The target was a DUF6924 domain-containing protein from Actinomycetes.

Target sequence: MNRIPSHDFPLAIRTDFSDDEAWDAFVAAMDEPDGGDDSVADVELFDDPAYRDLTSDELMQLLPEDYEDSFFVVVDGPALASPELPVLIVDLLHEPGRSFRVTAAELPEIEANLSISNMDFFDYADSVEEDGVFRGFPERGDASRALRGAGD

Starting binder sequence: MKEERLARRLEFLERDARDFRRAVLESLESGDDPGPRYLSSDDQEERFLRKVERLFKKFGLEEGLPEYARYVEDQFRRFRREREEKRRR

Structure prediction before any mutation:
């Protein structure tokens, strides 16, 4: 298996090739944001079927030797099976191999903050919801809403 | 167009980086342990400049990078001086 070529931005590596429409939706979500802040996830999309079904641990061994970023992104089956596109973020700095999921909507913030050391991987990984997906830091009322949902 | 887009990207990154650095300095001033964030602040200049360089390249505006980088370096030099002063306390 060949190493992934060098890239300028953090890699977003596709490992599920069963649903091209879902992949196209992820690519569209990575385009310029509509109507809001100009926050954009600066990631390099790597769409090569040779890497189908590889695990995050296997992908870690295939990163370019000169890879300088503190994380990479895996766009796998679970990510493409949900309309929220919950991609996998994999740490390379603090706890190499630890991962959590983030919705495509939240990915721009995470990419920017991890890229410049504004936040650390564990700040996000410790704030995922019950299903392991980061959807934003809790607002004052979010814990209350989660408790109400659980009580239903 | 591309100049405006780059400027907005830099503005958001600078604001966030300034807020982080301020939080580190405030923790040191009050005697609190900033913990991992103190170590992350050692890396921030290099990572910020790398991100900025990549963005200037992406937008094809590399001629402006040296002046912007000097501005950034001045900001981080002031931060490091202030951080060292507060750490000695």
């Amino acid at each position: 298996m060949n190493r992934i070529p060098s890239h300028d931005f953090p890699l977003a590596i596709r490992t599920d090739f069963s649903d091209d429409e879902a992949w196209d939706a992820f690519v569209a979500a990575m385009d310029e944001p509509d109507g809001g802040d100009d926050s954009v996830a600066d990631v390099e999309l790597f769409d090569d079927p040779a890497y189908r079904d590889l695990t995050s641990d296997e992908l870690m061994q295939l990163l370019p030797e000169d890879y300088e970023d503190s994380f990479f992104v895996v766009v796998d089956g679970p990510a493409l099976a949900s309309p929220e596109l919950p991609v996998l973020i994999v740490d390379l700095l603090h706890e190499p191999g630890r991962s959590f999921r983030v919705t495509a909507a939240e990915l721009p913030e995470i990419e920017a903050n991890l890229s410049i050391s504004n936040m650390d991987f564990f700040d996000y990984a410790d704030s995922v919801e019950e299903d392991g997906v980061f959807r934003g830091f809790p607002e004052r009322g979010d814990a209350s809403r989660a408790l109400r949902g659980a009580g239903d | 167009m591309k100049e405006e887009r780059l400027a907005r990207r830099l503005e958001f990154l600078e604001r966030d980086a300034r807020d982080f650095r301020r939080a580190v300095l405030e923790s040191l001033e009050s005697g609190d342990d900033p913990g991992p964030r103190y170590l992350s602040s050692d890396d921030q200049e290099e990572r910020f400049l790398r991100k900025v360089e990549r963005l200037f390249k992406k937008f094809g505006l590399e001629e402006g990078l040296p002046e912007y980088a000097r501005y950034v370096e001045d900001q981080f030099r002031r931060f490091r001086r202030e951080r060292e002063e507060k750490r000695r306390r």

All structures and effects on binding described here were computed by a structure prediction model, and none was measured in the laboratory.

In trial 1, Phe48His/Leu55Val/Lys57Pro/Lys58Arg greatly weakened predicted binding, leaving no reliable placement on the target. All four positions lay in the binder's second helix. Phe48 had rested against target Ile116, Leu55 had grazed Asp42, Lys57 had paired with Asp8, and Lys58 had contacted Phe9 and Asp42. Proline may have disrupted the helix while histidine made a poorer partner for isoleucine, but their effects could not be separated. The starting design remained the incumbent.

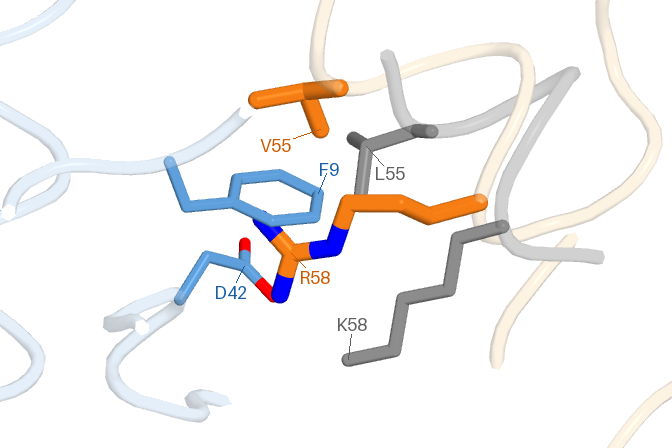
Lys58Arg and Leu55Val are overlaid on the earlier pose near target Phe9 and Asp42, with old side chains gray, new ones orange and target residues blue. In every panel, a dashed line is a polar contact in that particular model; the text follows the consensus of the predictions, so the two can differ.

In the presence of Arg9Asn, in trial 2, predicted binding appeared sharply diminished. Arg9, in the binder's first helix, had formed a salt bridge with target Asp42, whereas the variant could not be docked with confidence. Asparagine is shorter and uncharged, so this lone substitution suggested that a positive charge reaching the acidic loop was important. Arg9 was kept.

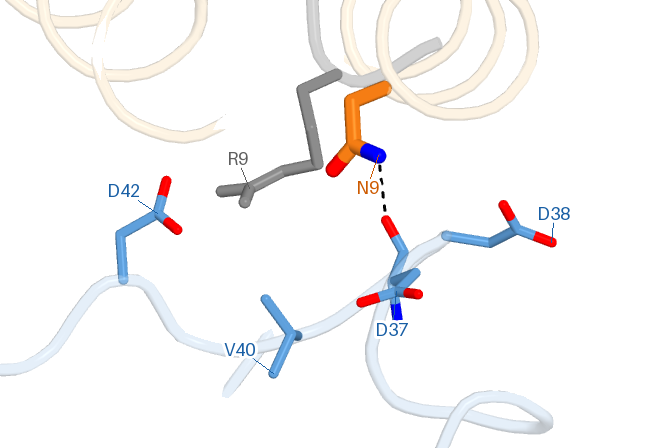
Arg9Asn is shown with target Asp37, Asp38, Val40 and Asp42.

The calculations for trial 3 indicated that Ala17Ser/Gln44His/Arg47Ile/Arg50Asn strongly disfavored complex formation. Binder Gln44 had hydrogen-bonded to the backbone of target Ile116 and to Asn118, while Arg47 had lain against Ile116 and bonded to Ser117. Arg50 had paired with Glu68, and Ala17 had only brushed Ile116 and Asn118. No dependable pose emerged, perhaps because several polar contacts were disturbed at once, and the set was discarded.

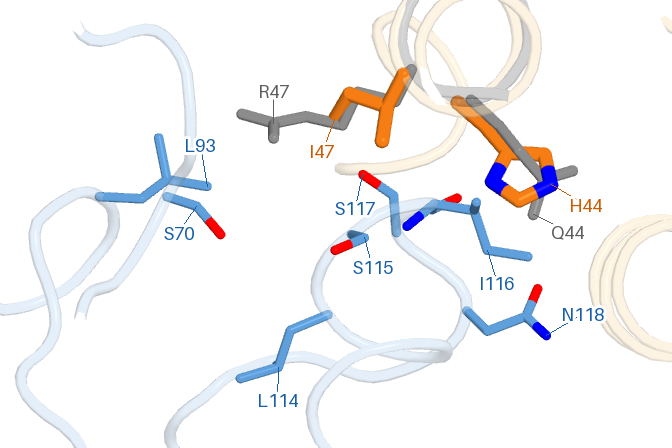
Arg47Ile and Gln44His are overlaid on the earlier pose near target Ile116, Ser117 and Asn118.

Trial 4 introduced Arg54Trp, and predicted binding deteriorated severely versus the incumbent. From the second helix, binder Arg54 had hydrogen-bonded to the backbone of target Asp8, leaned on Asp8 and Phe9, and formed a salt bridge with Asp69. Tryptophan offers a broad packing surface but lacks arginine's charge and flexibility, which probably explained why the complex became uncertain. The incumbent stood.

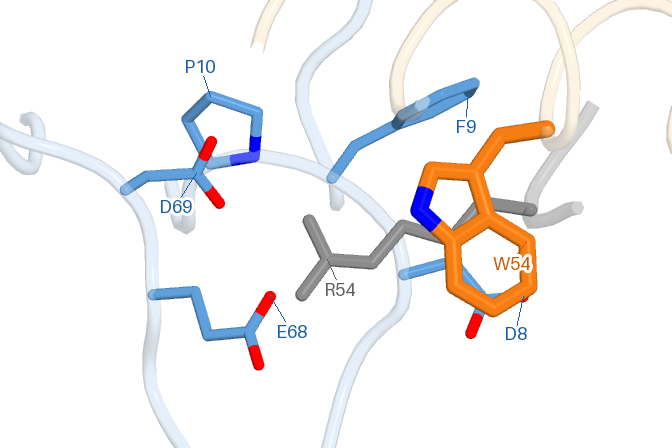
Arg54Trp is shown with target Asp8, Phe9, Glu68 and Asp69.

In trial 5, Asp16Leu improved predicted binding. Binder Asp16, in the first helix, had contributed only a hydrogen bond from its backbone to target Asn118. Leucine retained that bond and settled against Glu109, Ala112 and Asn113 on a target helix. The pose shifted, bringing binder Phe12 onto Ser39, Pro108 and Glu109, while Leu13 left Ile116, Ser40 lost its bond to Asp120, and Gln44 lost its bond to Asn118. Removing a negative charge near Glu109 and adding a nonpolar surface plausibly allowed a better fit. This variant became the incumbent.

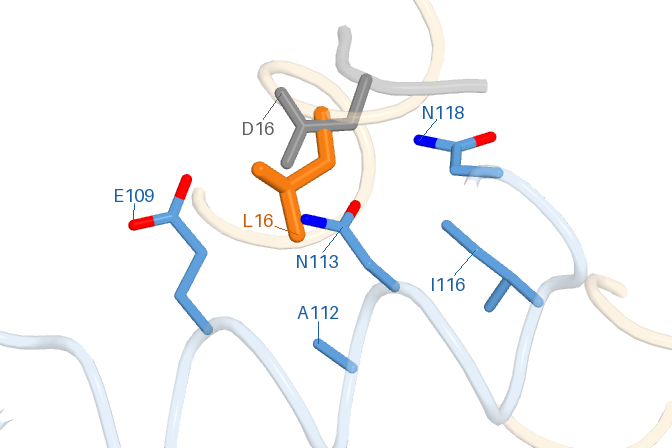
Asp16Leu is shown with target Glu109, Ala112, Asn113 and Asn118.

With Arg54Lys, in trial 6, predicted binding appeared essentially unaffected. Lysine preserved the contacts with target Asp8 and Phe9 and moved the salt bridge from Asp69 to Glu68. Elsewhere, binder Leu16 slipped off Ala112 and Phe20 off Leu147. Set beside the tryptophan result, this suggested that position 54 suited a long, flexible cation, with either acidic partner serving. The incumbent was unchanged.

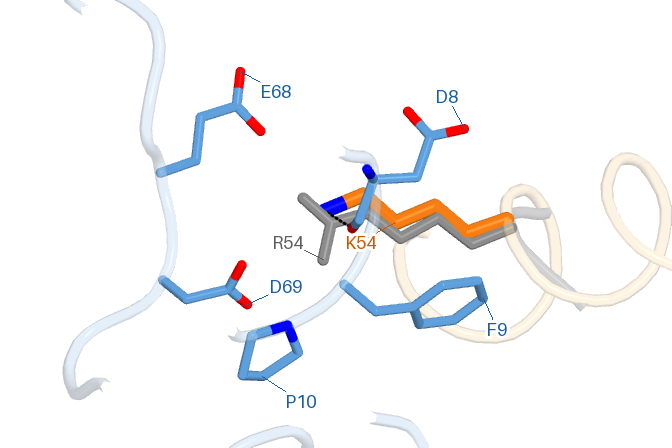
Arg54Lys is shown with target Asp8, Phe9, Glu68 and Asp69.

In trial 7, the model indicated that Phe12Ile/Arg37Leu/Lys51Asn/Arg54Glu heavily disfavored the complex, for which it found no convincing arrangement. Binder Phe12 had covered target Ser39, Pro108, Glu109 and Ala112. Arg37, in the loop between the helices, had formed salt bridges with Asp120 and Asp123, as had Lys51 with Asp42 and Glu111, and Arg54 with Asp69. Removing these positive charges and placing glutamate beside acidic residues was probably costly, although no single substitution could be blamed. None was retained.

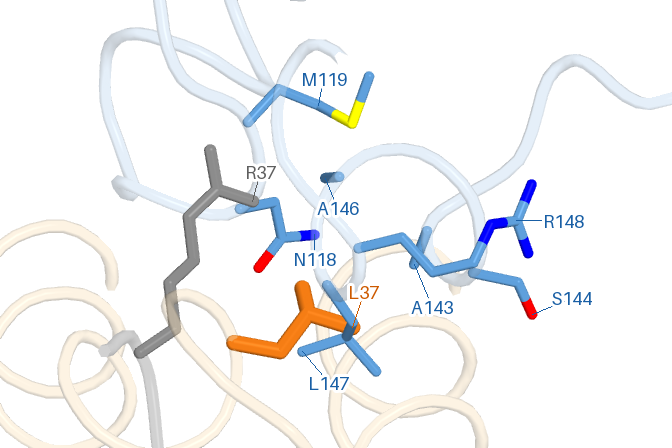
Arg37Leu is overlaid on the earlier pose near target Asn118, Met119, Leu147 and Arg148.

Trial 8 combined Glu11Arg/Ser27Arg/Arg47Ala/Arg54Lys, and predicted binding improved over the incumbent. Binder positions 11 and 27, both in the first helix, had made no lasting contacts. Now Arg11 paired with target Asp38 and Arg27 lay against Leu147. Ala47 kept the contact with Ile116 but gave up Ser117, and Lys54 again exchanged Asp69 for Glu68. Binder Phe12 also reached Asp38 and Arg15 paired with Glu109, while Arg50 lost its bridge to Glu68.

Because Arg54Lys alone had been neutral, the gain probably involved the other substitutions. Reversing the charge near an acidic loop was an attractive explanation, but it was not tested alone. All four were carried forward.

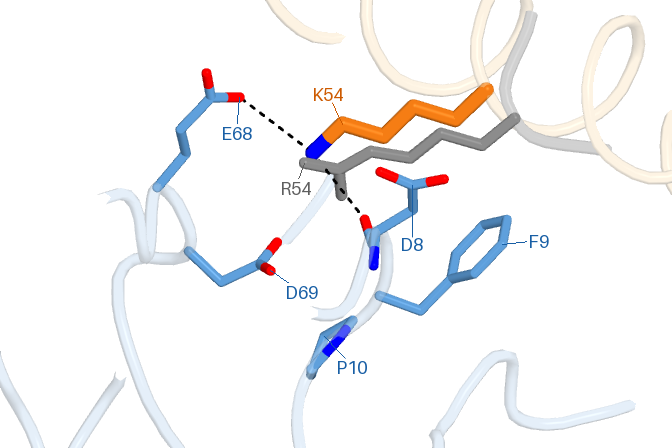
Arg54Lys is shown with target Asp8, Phe9, Glu68 and Asp69.

In trial 9, Leu13Phe weakened predicted binding. Leu13, in the binder's first helix, had only skimmed target Ala112 and Ile116, and phenylalanine pressed against both. New contacts also arose from binder Arg9, Leu16 and Arg37. However, its neighbor Phe12 lost Pro108 and Glu109, and Arg11 lost its bridge to Asp38. The larger ring seemed to gain local packing by displacing more useful interactions, so Leu13 stayed.

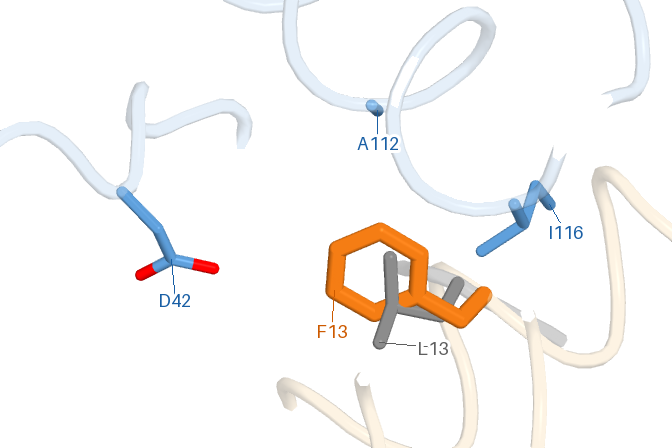
Leu13Phe is shown with target Asp42, Ala112 and Ile116.

In the presence of Tyr38Glu, in trial 10, modelled binding appeared about the same. Tyr38, in the binder's loop, had rested on target Arg148, whereas glutamate merely grazed Leu147 and formed no salt bridge with that arginine. The ring's contact apparently contributed little in this design, and the incumbent was retained.

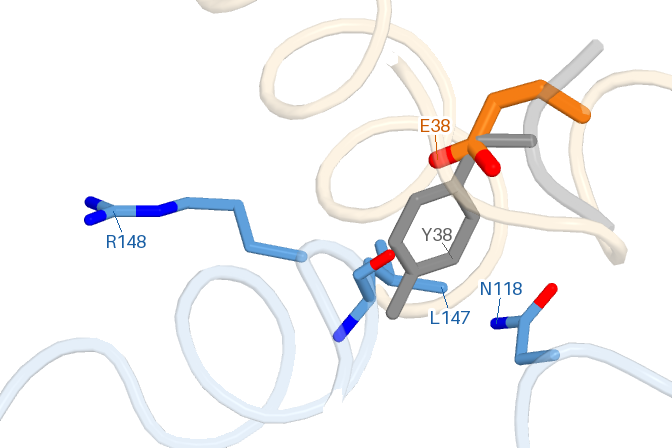
Tyr38Glu is shown with target Asn118, Leu147 and Arg148.

Calculations in trial 11 indicated that Asp43Ser was neutral toward complex formation. At this position in the binder's second helix, both residues made only marginal contact with target Ser117. The negative charge there seemed to matter little, and the substitution was not adopted.

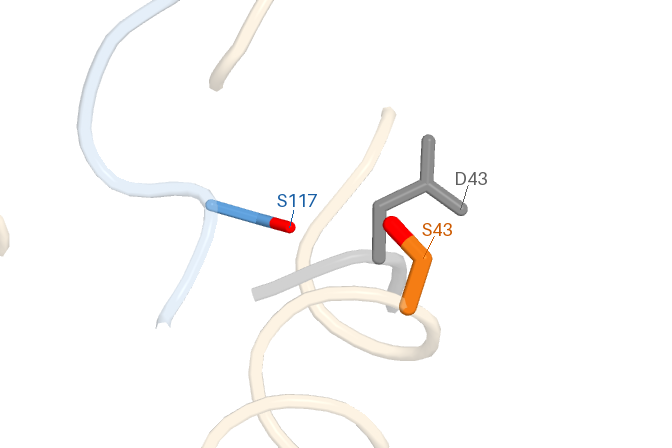
Asp43Ser is shown with target Ser117.

Trial 12 brought Arg11Ala/Arg37Tyr/Ala47Tyr/Phe48Tyr, and predicted binding deteriorated relative to the incumbent. Binder Ala11 could not pair with target Asp38. Tyr37 traded the Asp120 salt bridge for a hydrogen bond to Asp123 and packing against Arg145. Tyr47 and Tyr48 both maintained contact with Ile116, and Tyr47 added Ser117. Binder Lys54 and Lys58 gained bridges to Asp69 and Asp42, but Phe12 left Pro108 and Glu109, and Arg15 lost Glu109. As with Leu13Phe, a loosened first helix may have outweighed the gains. The set was dropped.

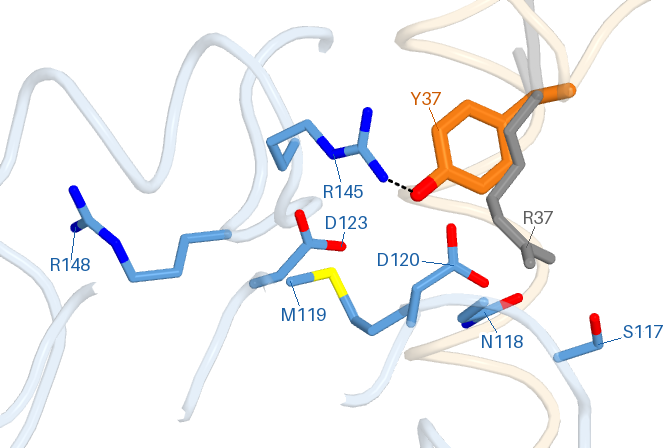
Arg37Tyr is shown with target Asp120, Asp123 and Arg145.

In trial 13, Asp43Gly had no appreciable effect on predicted binding. Like aspartate and serine, glycine sat at the fringe of target Ser117. Even removing the side chain was tolerated, supporting the view that binder position 43 was peripheral. The incumbent kept Asp43.

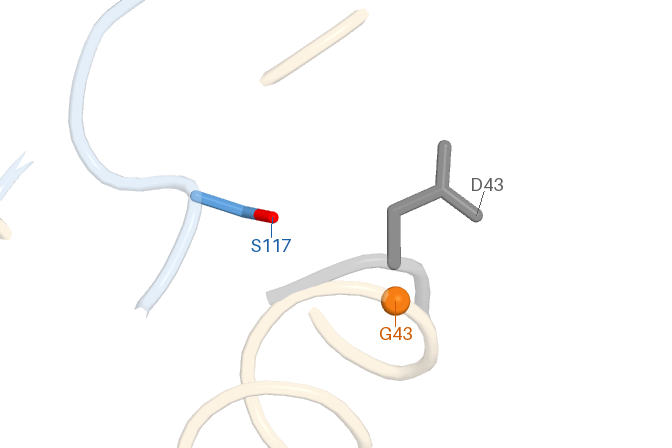
Asp43Gly is shown with target Ser117.

With Asp33Pro, in trial 14, predicted binding appeared enhanced. Neither residue at this binder loop position made a persistent contact with the target. Nearby, however, binder Ala23 moved from target Leu147 to Ser144, and Arg27 gained hydrogen bonds to the backbone of Ser144 and Arg145. Proline restricts backbone motion and may have steadied the loop and the adjoining helix, though this mechanism was only an inference. The variant became the incumbent.

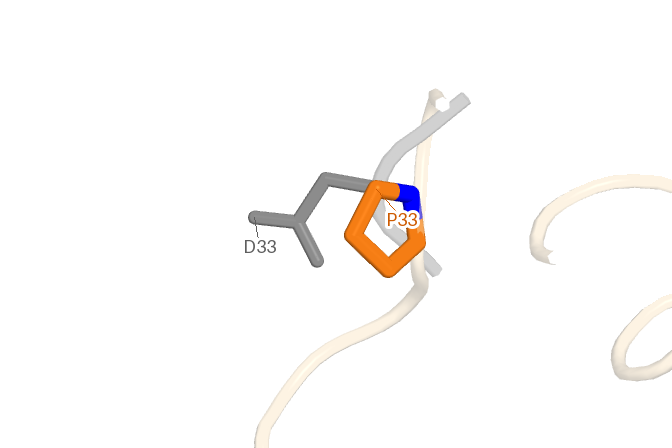
Asp33Pro is shown with no target residue close enough to be drawn.

In trial 15, the calculations indicated that Arg15His/Pro36Lys/Tyr38Trp/Lys54Tyr strongly disfavored complex formation. Binder positions 15 and 36 lost their faint contacts with target Asp37 and Arg148. Tyr38 had by now acquired a hydrogen bond to the Asn118 backbone, which tryptophan lost while staying against Leu147. Tyr54 still lay on Asp8 and Phe9 but lacked lysine's hydrogen bond to Asp8 and bridge to Glu68. Binder Arg27 also released Arg145, and Arg37 lost its bond to the Ser117 backbone. The result echoed Arg54Trp, although the other substitutions could have contributed. The incumbent stood.

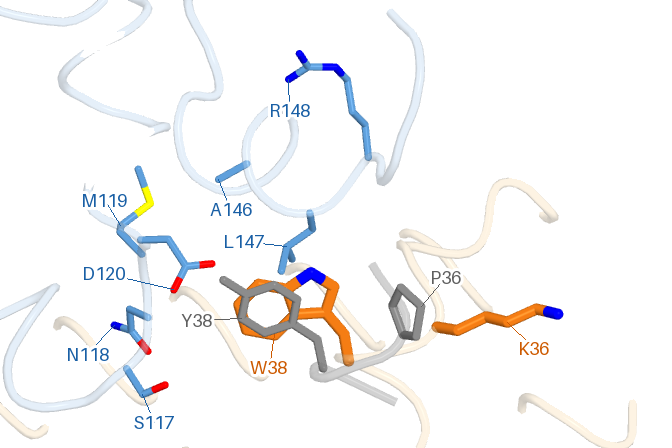
Tyr38Trp and Pro36Lys are shown with target Asn118, Leu147 and Arg148.

Trial 16 made the substitutions Arg11Glu/Arg27Ala/Gln44Asn/Ala47Arg, and predicted binding deteriorated versus the incumbent. Binder Glu11 lost the bridge to target Asp38, Ala27 lost the contacts with Ser144 and Arg145, and Ala23 left Ser144. Asn44 bonded to the backbone of Ile116 and Ser117, Arg47 lay against both, and Leu16 and Lys51 gained packing on Glu109 and Ser115. These additions apparently did not compensate for losing the first helix's arginines, and the set was not kept.

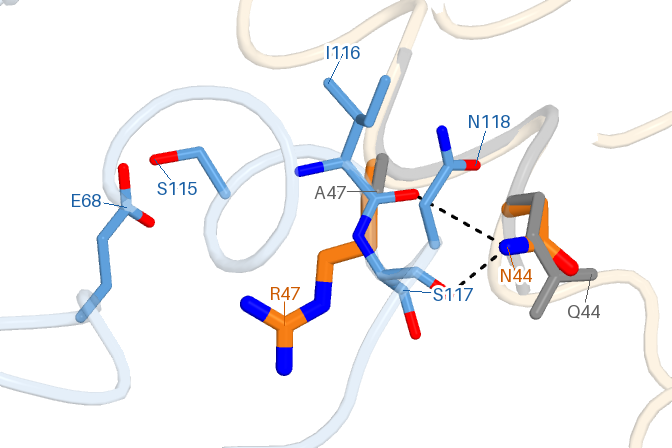
Ala47Arg and Gln44Asn are shown with target Ser115, Ile116 and Ser117.

The best design overall came from trial 14 and carried Glu11Arg/Asp16Leu/Ser27Arg/Asp33Pro/Arg47Ala/Arg54Lys. Its predicted binding was far better than that of the starting design, and its interface was modelled with confidence.

Final binder sequence: MKEERLARRLRFLERLARDFRRAVLERLESGDPPGPRYLSSDDQEEAFLRKVEKLFKKFGLEEGLPEYARYVEDQFRRFRREREEKRRR

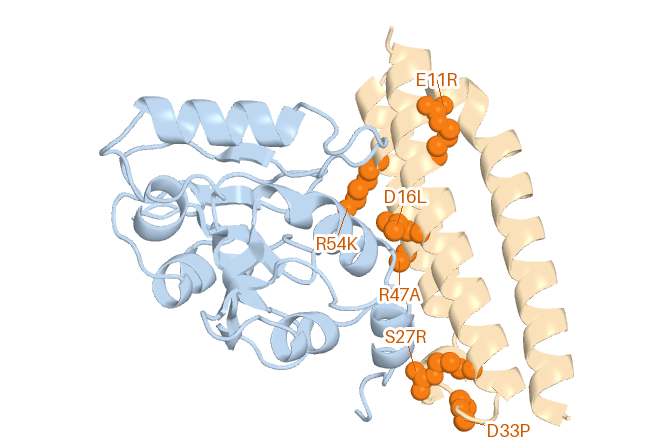
The final complex is shown with the target pale blue, the binder pale orange and the side chains that differ from the start as orange spheres.

Taken together, the predictions favored long, positively charged side chains facing this target's acidic loops. Single substitutions supported this best at binder position 9, where arginine met target Asp42, and position 54, where arginine or lysine reached Asp69 or Glu68. In the final model, binder Arg8 and Arg11 also met Asp38, Arg37 met Asp120, Lys51 met Asp42 and Glu111, and Lys57 met Asp8.

Among these charges, the favored design placed nonpolar groups: binder Phe12 against target Pro108 and Ala112, Phe20 against Leu147, Ala47 and Phe48 against Ile116, and Leu55 against Phe9. Leucine was preferred to aspartate at position 16. Binder Arg27, Tyr38 and Gln44 supplied hydrogen bonds to the target's backbone, and Pro33 seemed to help indirectly, while position 43 tolerated every residue tried. The predictions argued against a short, neutral residue at position 9, an aromatic ring at 54, and extra bulk at 13 that drew Phe12 away from the target's helix.